Shaping a nanobody against a response regulatory domain

An arginine stands in a loop at this site, offering a binder both a positive charge and a long stem to lie against. It belongs to our target, a response regulatory domain-containing protein from unclassified Gemmatimonadota. Nobody has measured binding here; every structure and effect comes from a computational prediction.

The target: MGKRVLLVTADLLFRSKLAAVVAAAGGEVTRDEATCDLAVLELPGPAADRVGELVRRRVPVLAFGSHVRPEALRAAREAGATAVPNSQVETRLRELLNG

The starting nanobody: QVQLVETGGGLVQAGGSLRLSCATSGFTFKPVLMGWYRQAPGKERELVASIALLGGTLYADSVKGRFTISRDNAKNTISLEMNSLKPDDTAVYYCNIRLLGGESRDNWGQGTQVTVSS

Predicted structure:
Amino acid sequence: MGKRVLLVTADLLFRSKLAAVVAAAGGEVTRDEATCDLAVLELPGPAADRVGELVRRRVPVLAFGSHVRPEALRAAREAGATAVPNSQVETRLRELLNG
Amino acid sequence: QVQLVETGGGLVQAGGSLRLSCATSGFTFKPVLMGWYRQAPGKERELVASIALLGGTLYADSVKGRFTISRDNAKNTISLEMNSLKPDDTAVYYCNIRLLGGESRDNWGQGTQVTVSS
């Protein structure tokens, strides 16, 4: 317990799938950026500007987005996130939560 | 029971190189973040470099291009390769790991002194 995951996505299928991964790992999804242990962020989106601050607070960030728009993924990586295509986000989240 | 042991510090002339290593143990799941921090006399501890479990890295602006962080998840070690050292890099360097969940989220080593003479 204590795996609080900030999950920011507008896509209902991603939200459902990723929330299930979090629950299966014994974690919980939170809306509270200030207390999360891990952030999972859809790109592009409103949370993209928050990657730098989360990283400076030592919150690991998994960002995901379309591989056909690589600029957002690259910018997130430069800010310190792990950024992956949409197809990889579920697998990578499992890796983070289960080490 | 988490343990972090730094090695590789010492005295080096400006322009030289050092490689710091940190052996970590005592956790069940691999740390989600590992990193190196440093503290010079009279200054606050600052991030030097961090590396995430999935490979994302972050460097302080003052060390970009000169320092390289790496982690070996099979051996549970992190390393900091420091090149083109400057007197301003003189500090005690601390290894850190961050674990997901639990009461001991952040864990710190005892530190290793790096001294760069001009």
């Amino acid at each position: 317990m204590g795996k609080r995951v900030l999950l920011v996505t507008a896509d209902l299928l991603f939200r459902s799938k990723l929330a299930a991964v979090v629950a299966a790992a014994g974690g919980e999804v939170t809306r509270d950026e200030a207390t999360c242990d891990l952030a999972v962020l859809e790109l592009p989106g409103p949370a993209a500007d928050r990657v730098g601050e989360l990283v400076r607070r030592r919150v690991p960030v998994l960002a995901f987005g379309s591989h056909v728009r690589p600029e957002a993924l690259r910018a997130a990586r430069e800010a310190g996130a792990t950024a992956v295509p949409n197809s990889q986000v579920e697998t990578r989240l499992r890796e983070l939560l289960n080490g | 029971q988490v343990q972090l042991v730094e090695t590789g510090g010492g005295l080096v002339q400006a322009g030289g190189s050092l490689r710091l290593s940190c052996a970590t143990s005592g956790f069940t799941f691999k740390p989600v973040l590992m990193g190196w921090y440093r503290q010079a006399p009279g200054k606050e501890r600052e991030l030097v470099a961090s590396i995430a479990l999935l490979g994302g890295t972050l460097y302080a602006d003052s060390v970009k291009g000169r320092f390289t962080i790496s982690r070996d998840n099979a051996k549970n070690t992190i390393s900091l390769e420091m090149n083109s050292l400057k007197p301003d890099d003189t500090a005690v360097y601390y290894c850190n790991i961050r674990l997901l969940g639990g009461e001991s989220r952040d864990n710190w080593g005892q530190g290793t002194q790096v001294t760069v003479s001009s």

Numbering is sequential along each chain, with no antibody scheme. The arginine is target R58, initially met by binder L33, R98 and D106. Each trial mutates the parent sequence, meaning the best binder so far.

The first trial is K30→R in CDR1, where the lysine grazes target G99. After this mutation, predicted affinity is level with that of the parent sequence. The arginine hydrogen-bonds to the G99 backbone without evident benefit, and K30 stays.

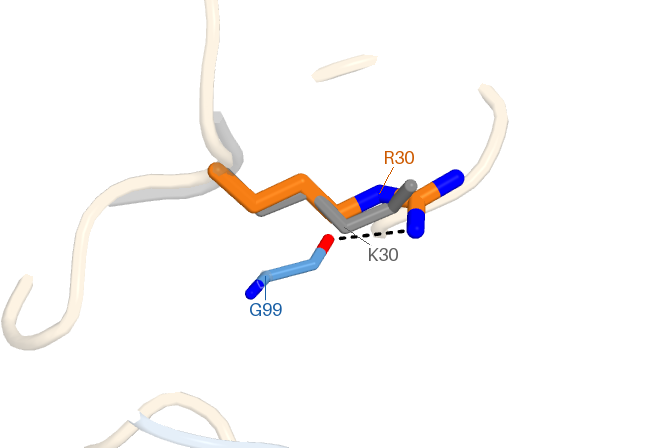
K30→R near target G99, with the old side chain gray, the new one orange and target residues blue. Each close-up shows one of several predicted models, with close polar atoms joined by dashes; the description keeps to bonds found in a majority of the models.

Next is G101→R in CDR3, where the glycine brushes target M1 and G2. The prediction suggests better binding. The arginine lies against target N98 and hydrogen-bonds to its backbone, plausibly adding an anchor that glycine cannot reach. Elsewhere, some contacts with target E95, L96 and N98 lapse, while binder T57 gains a backbone hydrogen bond to target R77. R101 joins the parent sequence.

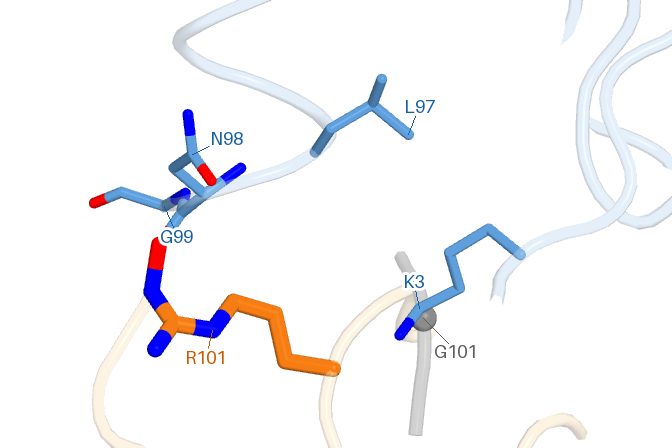
G101→R by target K3, L97, N98 and G99, with the old binder overlaid on the new pose.

In S50→N/G102→P, the CDR2 serine skims target V55, and the CDR3 glycine has no steady partner. This variant is predicted to bind far worse. Neither new residue makes a firm contact, and binder R98 loses a salt bridge to target D37. Proline may constrain the loop, but either mutation could be responsible, and both are dropped.

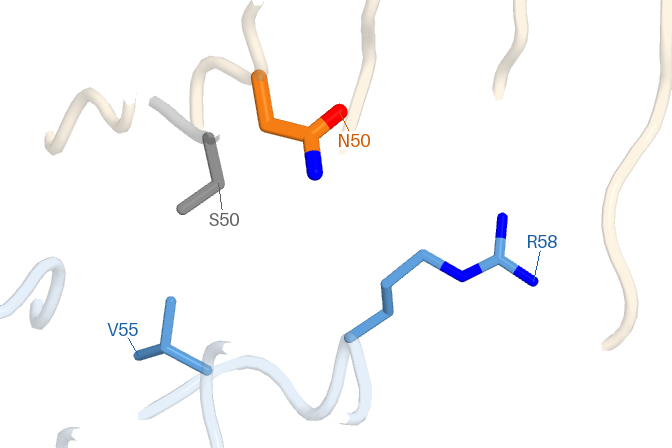
S50→N beside target V55 and R58.

Now take K30→R/N96→D. The lysine currently has no lasting contact, while the CDR3 asparagine rests on target R58. The computed verdict is improved binding. Binder D96 forms a salt bridge with R58, although the bridges from binder D106 to R58 and binder R98 to target D37 disappear. R30 finds no partner and was neutral alone, so the new charge pair is the likelier cause. Both mutations carry forward.

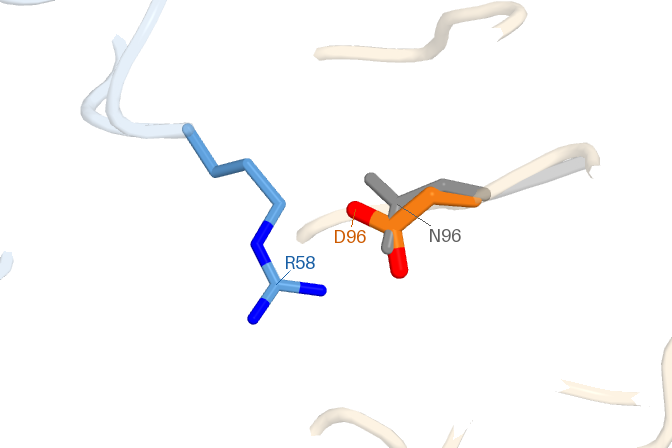
N96→D beside target R58.

G56→Y/T57→M alters CDR2, where the glycine lightly meets target R77, G80 and A81 and the threonine makes backbone hydrogen bonds with R77 and G80. The model expects binding to fall. The tyrosine reaches target T82, but the methionine keeps neither bond. Added bulk may push the two backbones apart; the parent sequence stays.

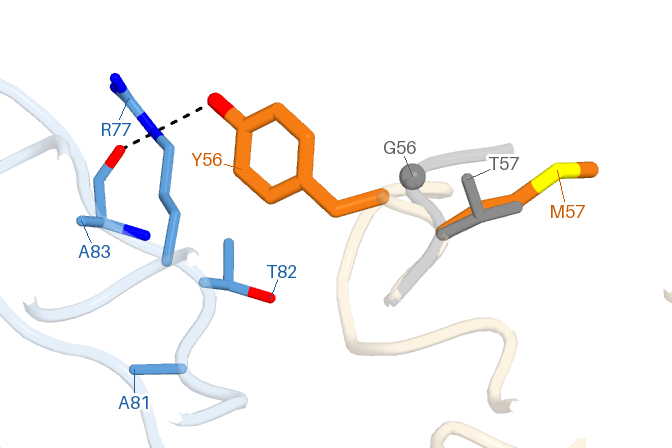
G56→Y/T57→M by target R77, A81, T82 and A83, with the old binder overlaid on the new pose.

S104→G changes a CDR3 residue with no stable target contact. After this mutation, the binder is expected to lose affinity. Glycine finds no partner either, and binder D106 even regains its bridge to target R58. The contacts do not explain the loss, and S104 is kept.

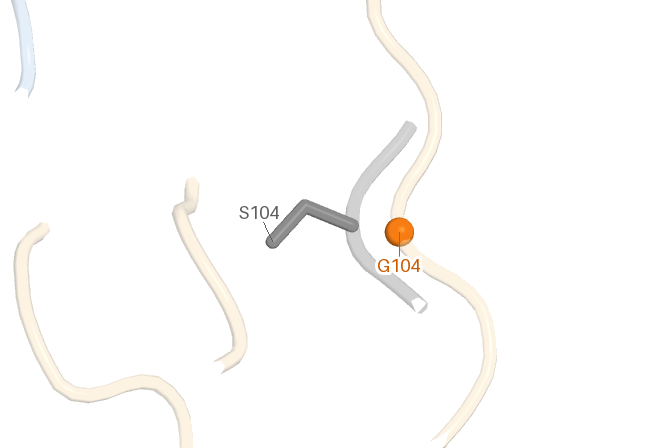
S104→G, with no target residue near enough to draw.

In G102→S/D106→N, the two CDR3 residues only graze target K3 and R58, respectively. The calculation points to poorer binding. The serine has no steady contact, and the asparagine stays marginally against R58. Losing a negative charge near that arginine, or glycine's flexibility, could be the cost. Neither is adopted.

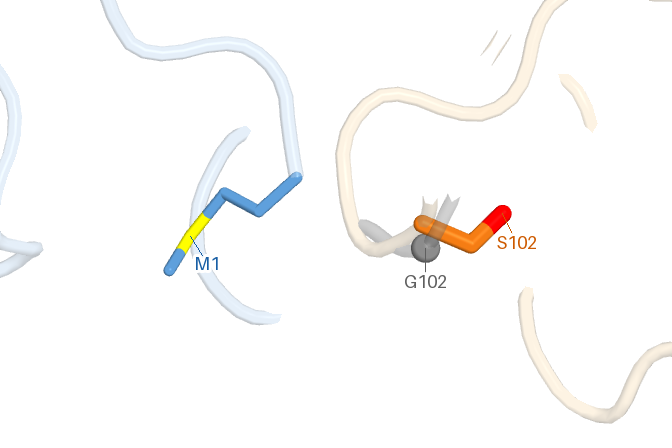
G102→S near target M1.

V32→A trims a CDR1 side chain that sits on target P60. The variant is predicted to bind about as well. Alanine still reaches the proline, suggesting that a small nonpolar group suffices. The parent sequence keeps valine.

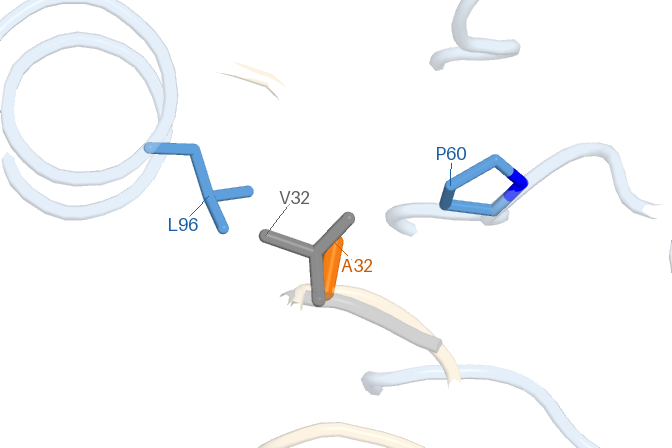
V32→A beside target P60 and L96.

L100→V shortens a CDR3 residue nestled against target D37, L38 and L96. The computed verdict is steady binding. Valine contacts target L38, L96 and L97 and makes a backbone hydrogen bond to K3. This greasy patch seems to accept either aliphatic residue, and leucine remains.

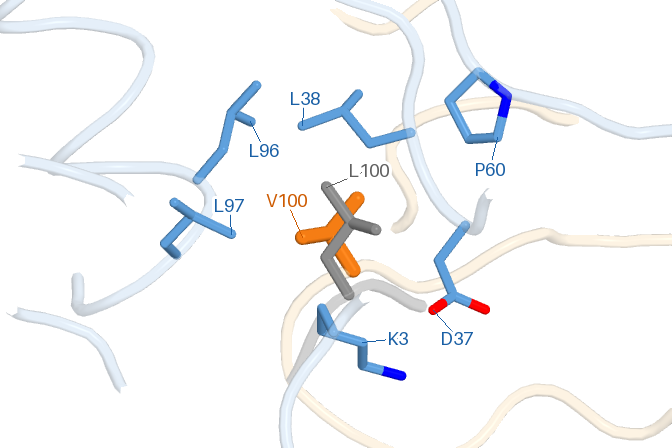
L100→V among target K3, D37, L38, P60, L96 and L97.

G56→R/T57→I returns to the glycine beside target R77, G80 and A81 and the threonine bonded to that backbone. The model expects binding to fall sharply. It cannot place the binder reliably, so there are no new contacts to read. Crowding is a plausible cause, and the pair is discarded.

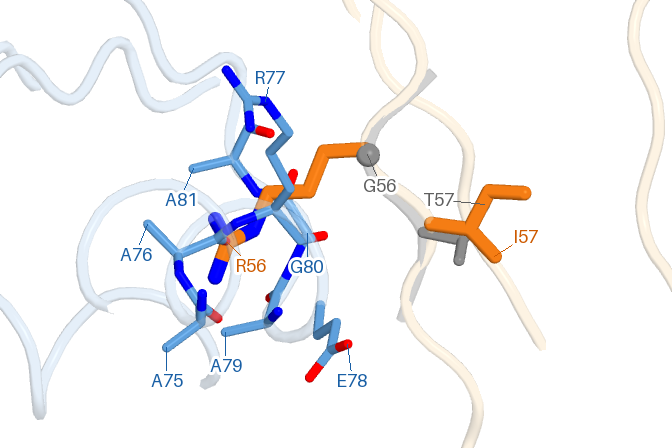
G56→R/T57→I overlaid on the earlier pose, beside target A75 through A81.

G56→K changes that lightly touching glycine alone. After this mutation, predicted affinity is far below that of the parent sequence. Lysine lies on target R77, but the pose shifts and binder T57 loses its backbone bond there. Tyrosine, arginine and lysine all appear in poorer variants, so limited room is a more general explanation than charge repulsion. Glycine stays.

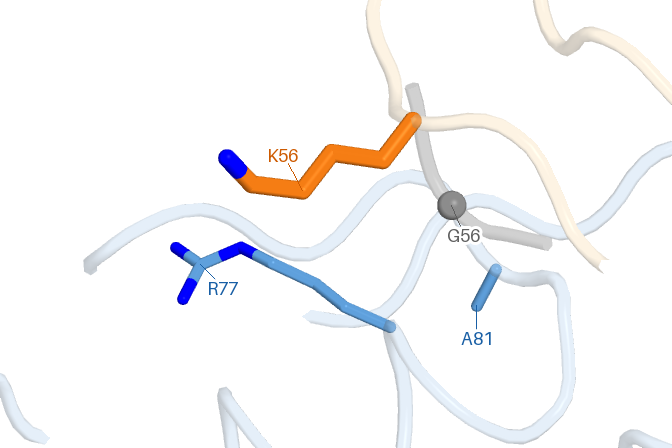
G56→K beside target R77 and A81.

L33→W enlarges a CDR1 leucine seated against target V55, R58 and P60. The prediction suggests much poorer binding. No dependable pose emerges, probably because the indole is too large for the leucine's place. L33 is retained.

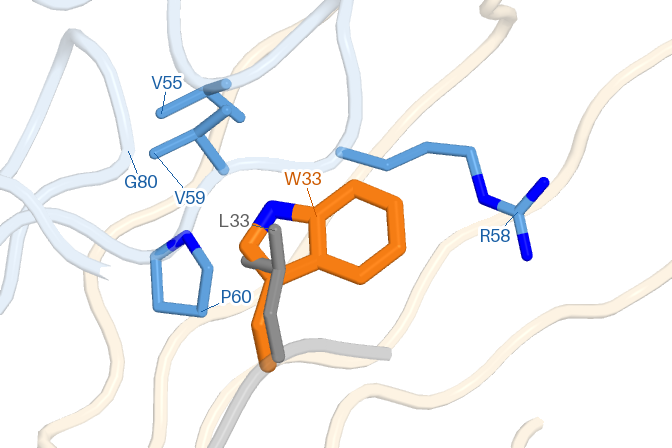
L33→W among target V55, R58, V59, P60 and G80.

L33→F/L100→W replaces that same leucine together with the one against target D37, L38 and L96. The variant is predicted to bind far worse. Phenylalanine keeps only target P60, while tryptophan spreads over target K3, V5, A25, G27 and L97. The binder moves, losing the bond between its T57 and target R77. Either ring may be forcing the move, and both leucines stay.

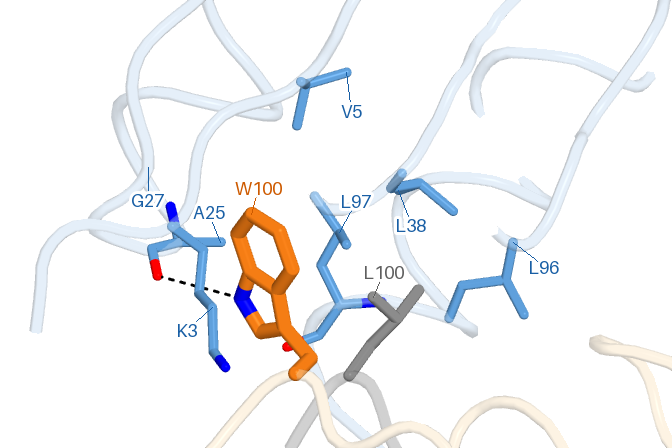
L100→W among target K3, V5, A25, G27, L38, L96 and L97.

In S50→T/D106→I, the old residues make glancing contact with target V55 and R58, respectively. The computed verdict is worsened binding. Threonine settles on V55, but isoleucine has no steady partner, and binder L58 leaves target G52. Both variants that remove the charge of D106 fare worse, though each also alters another position. The parent sequence is unchanged.

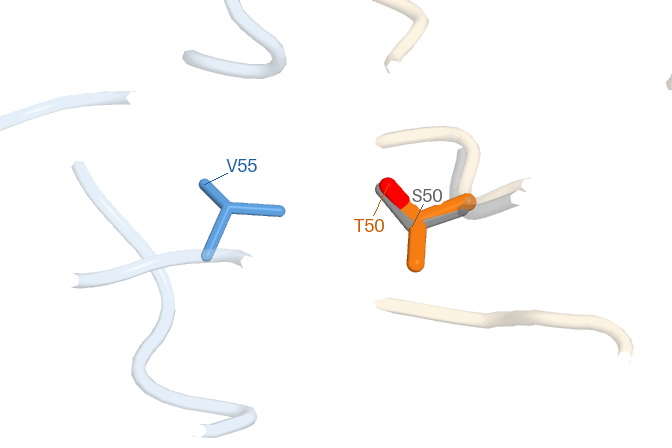
S50→T beside target V55.

R98→Y/L99→F alters CDR3, where the arginine lies against target R58 despite their like charges and the leucine brushes target K3. The model expects binding to fall steeply. Tyrosine meets target P60 and hydrogen-bonds to the D37 backbone, while phenylalanine only skims K3. Binder L33 loses target V55, and binder W108 loses R58. The rings may disturb neighbouring packing, and neither is kept.

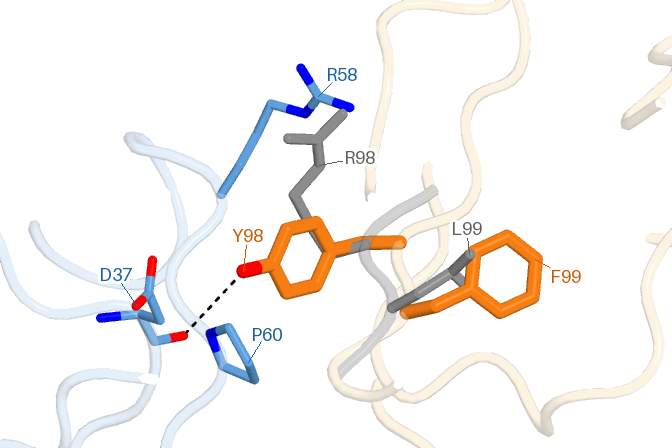
R98→Y/L99→F near target D37, R58 and P60.

In L54→F/D96→N, the CDR2 leucine rests on target T82 and R92, and the aspartate forms its salt bridge with target R58. After these mutations, the binder shows a predicted gain in affinity. Phenylalanine keeps both contacts and adds target E95 and L96. Asparagine hardly reaches R58, but binder D106 moves against it and binder R98 bonds to its backbone. Since aspartate looked helpful earlier, the ring's broader coverage is the likelier benefit, though it is not tested alone. Both mutations carry forward.

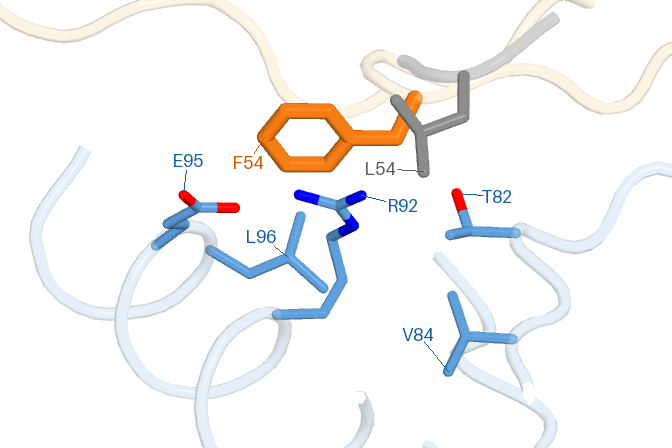
L54→F among target T82, V84, R92, E95 and L96.

This variant is the best overall, with a confidently modelled interface and far better predicted binding than the start. Its net changes are K30→R/L54→F/G101→R.

The final sequence: QVQLVETGGGLVQAGGSLRLSCATSGFTFRPVLMGWYRQAPGKERELVASIALFGGTLYADSVKGRFTISRDNAKNTISLEMNSLKPDDTAVYYCNIRLLRGESRDNWGQGTQVTVSS

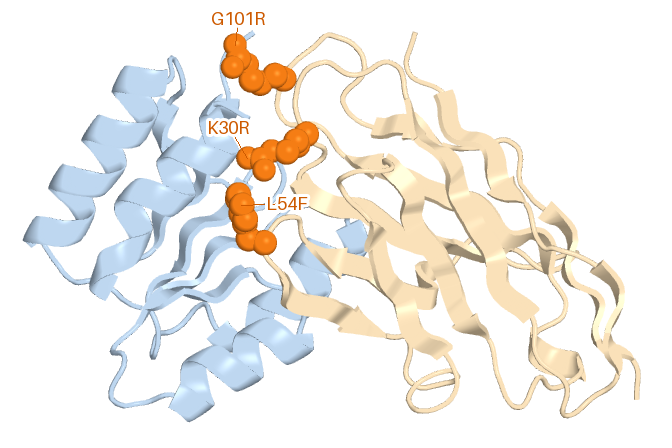
The final complex, with the target pale blue, the binder pale orange and side chains that differ from the start as orange spheres.

The predictions favor a binder that surrounds target R58, with packing from binder L33, Y37 and W108 and an acidic partner, finally D106. Binder R98 and R105 supply positive charge to target D37, and an arginine at binder 101 reaches the backbone of target N98. For the nonpolar contacts, the predictions favor valine or alanine at binder 32, leucine at 33, and leucine or valine at 100. The best design also has an aromatic ring at binder 54, spanning target T82, R92, E95 and L96.

They also favor keeping binder G56 and T57, where the backbone runs close to target R77 and G80. The clearest things to avoid are large side chains at binder 33 and 56 and, despite its lack of target contacts, glycine at 104. Aromatics at binder 98 to 100, proline at 102 and replacements for S50 or D106 are also suspect, though seen only in paired mutations.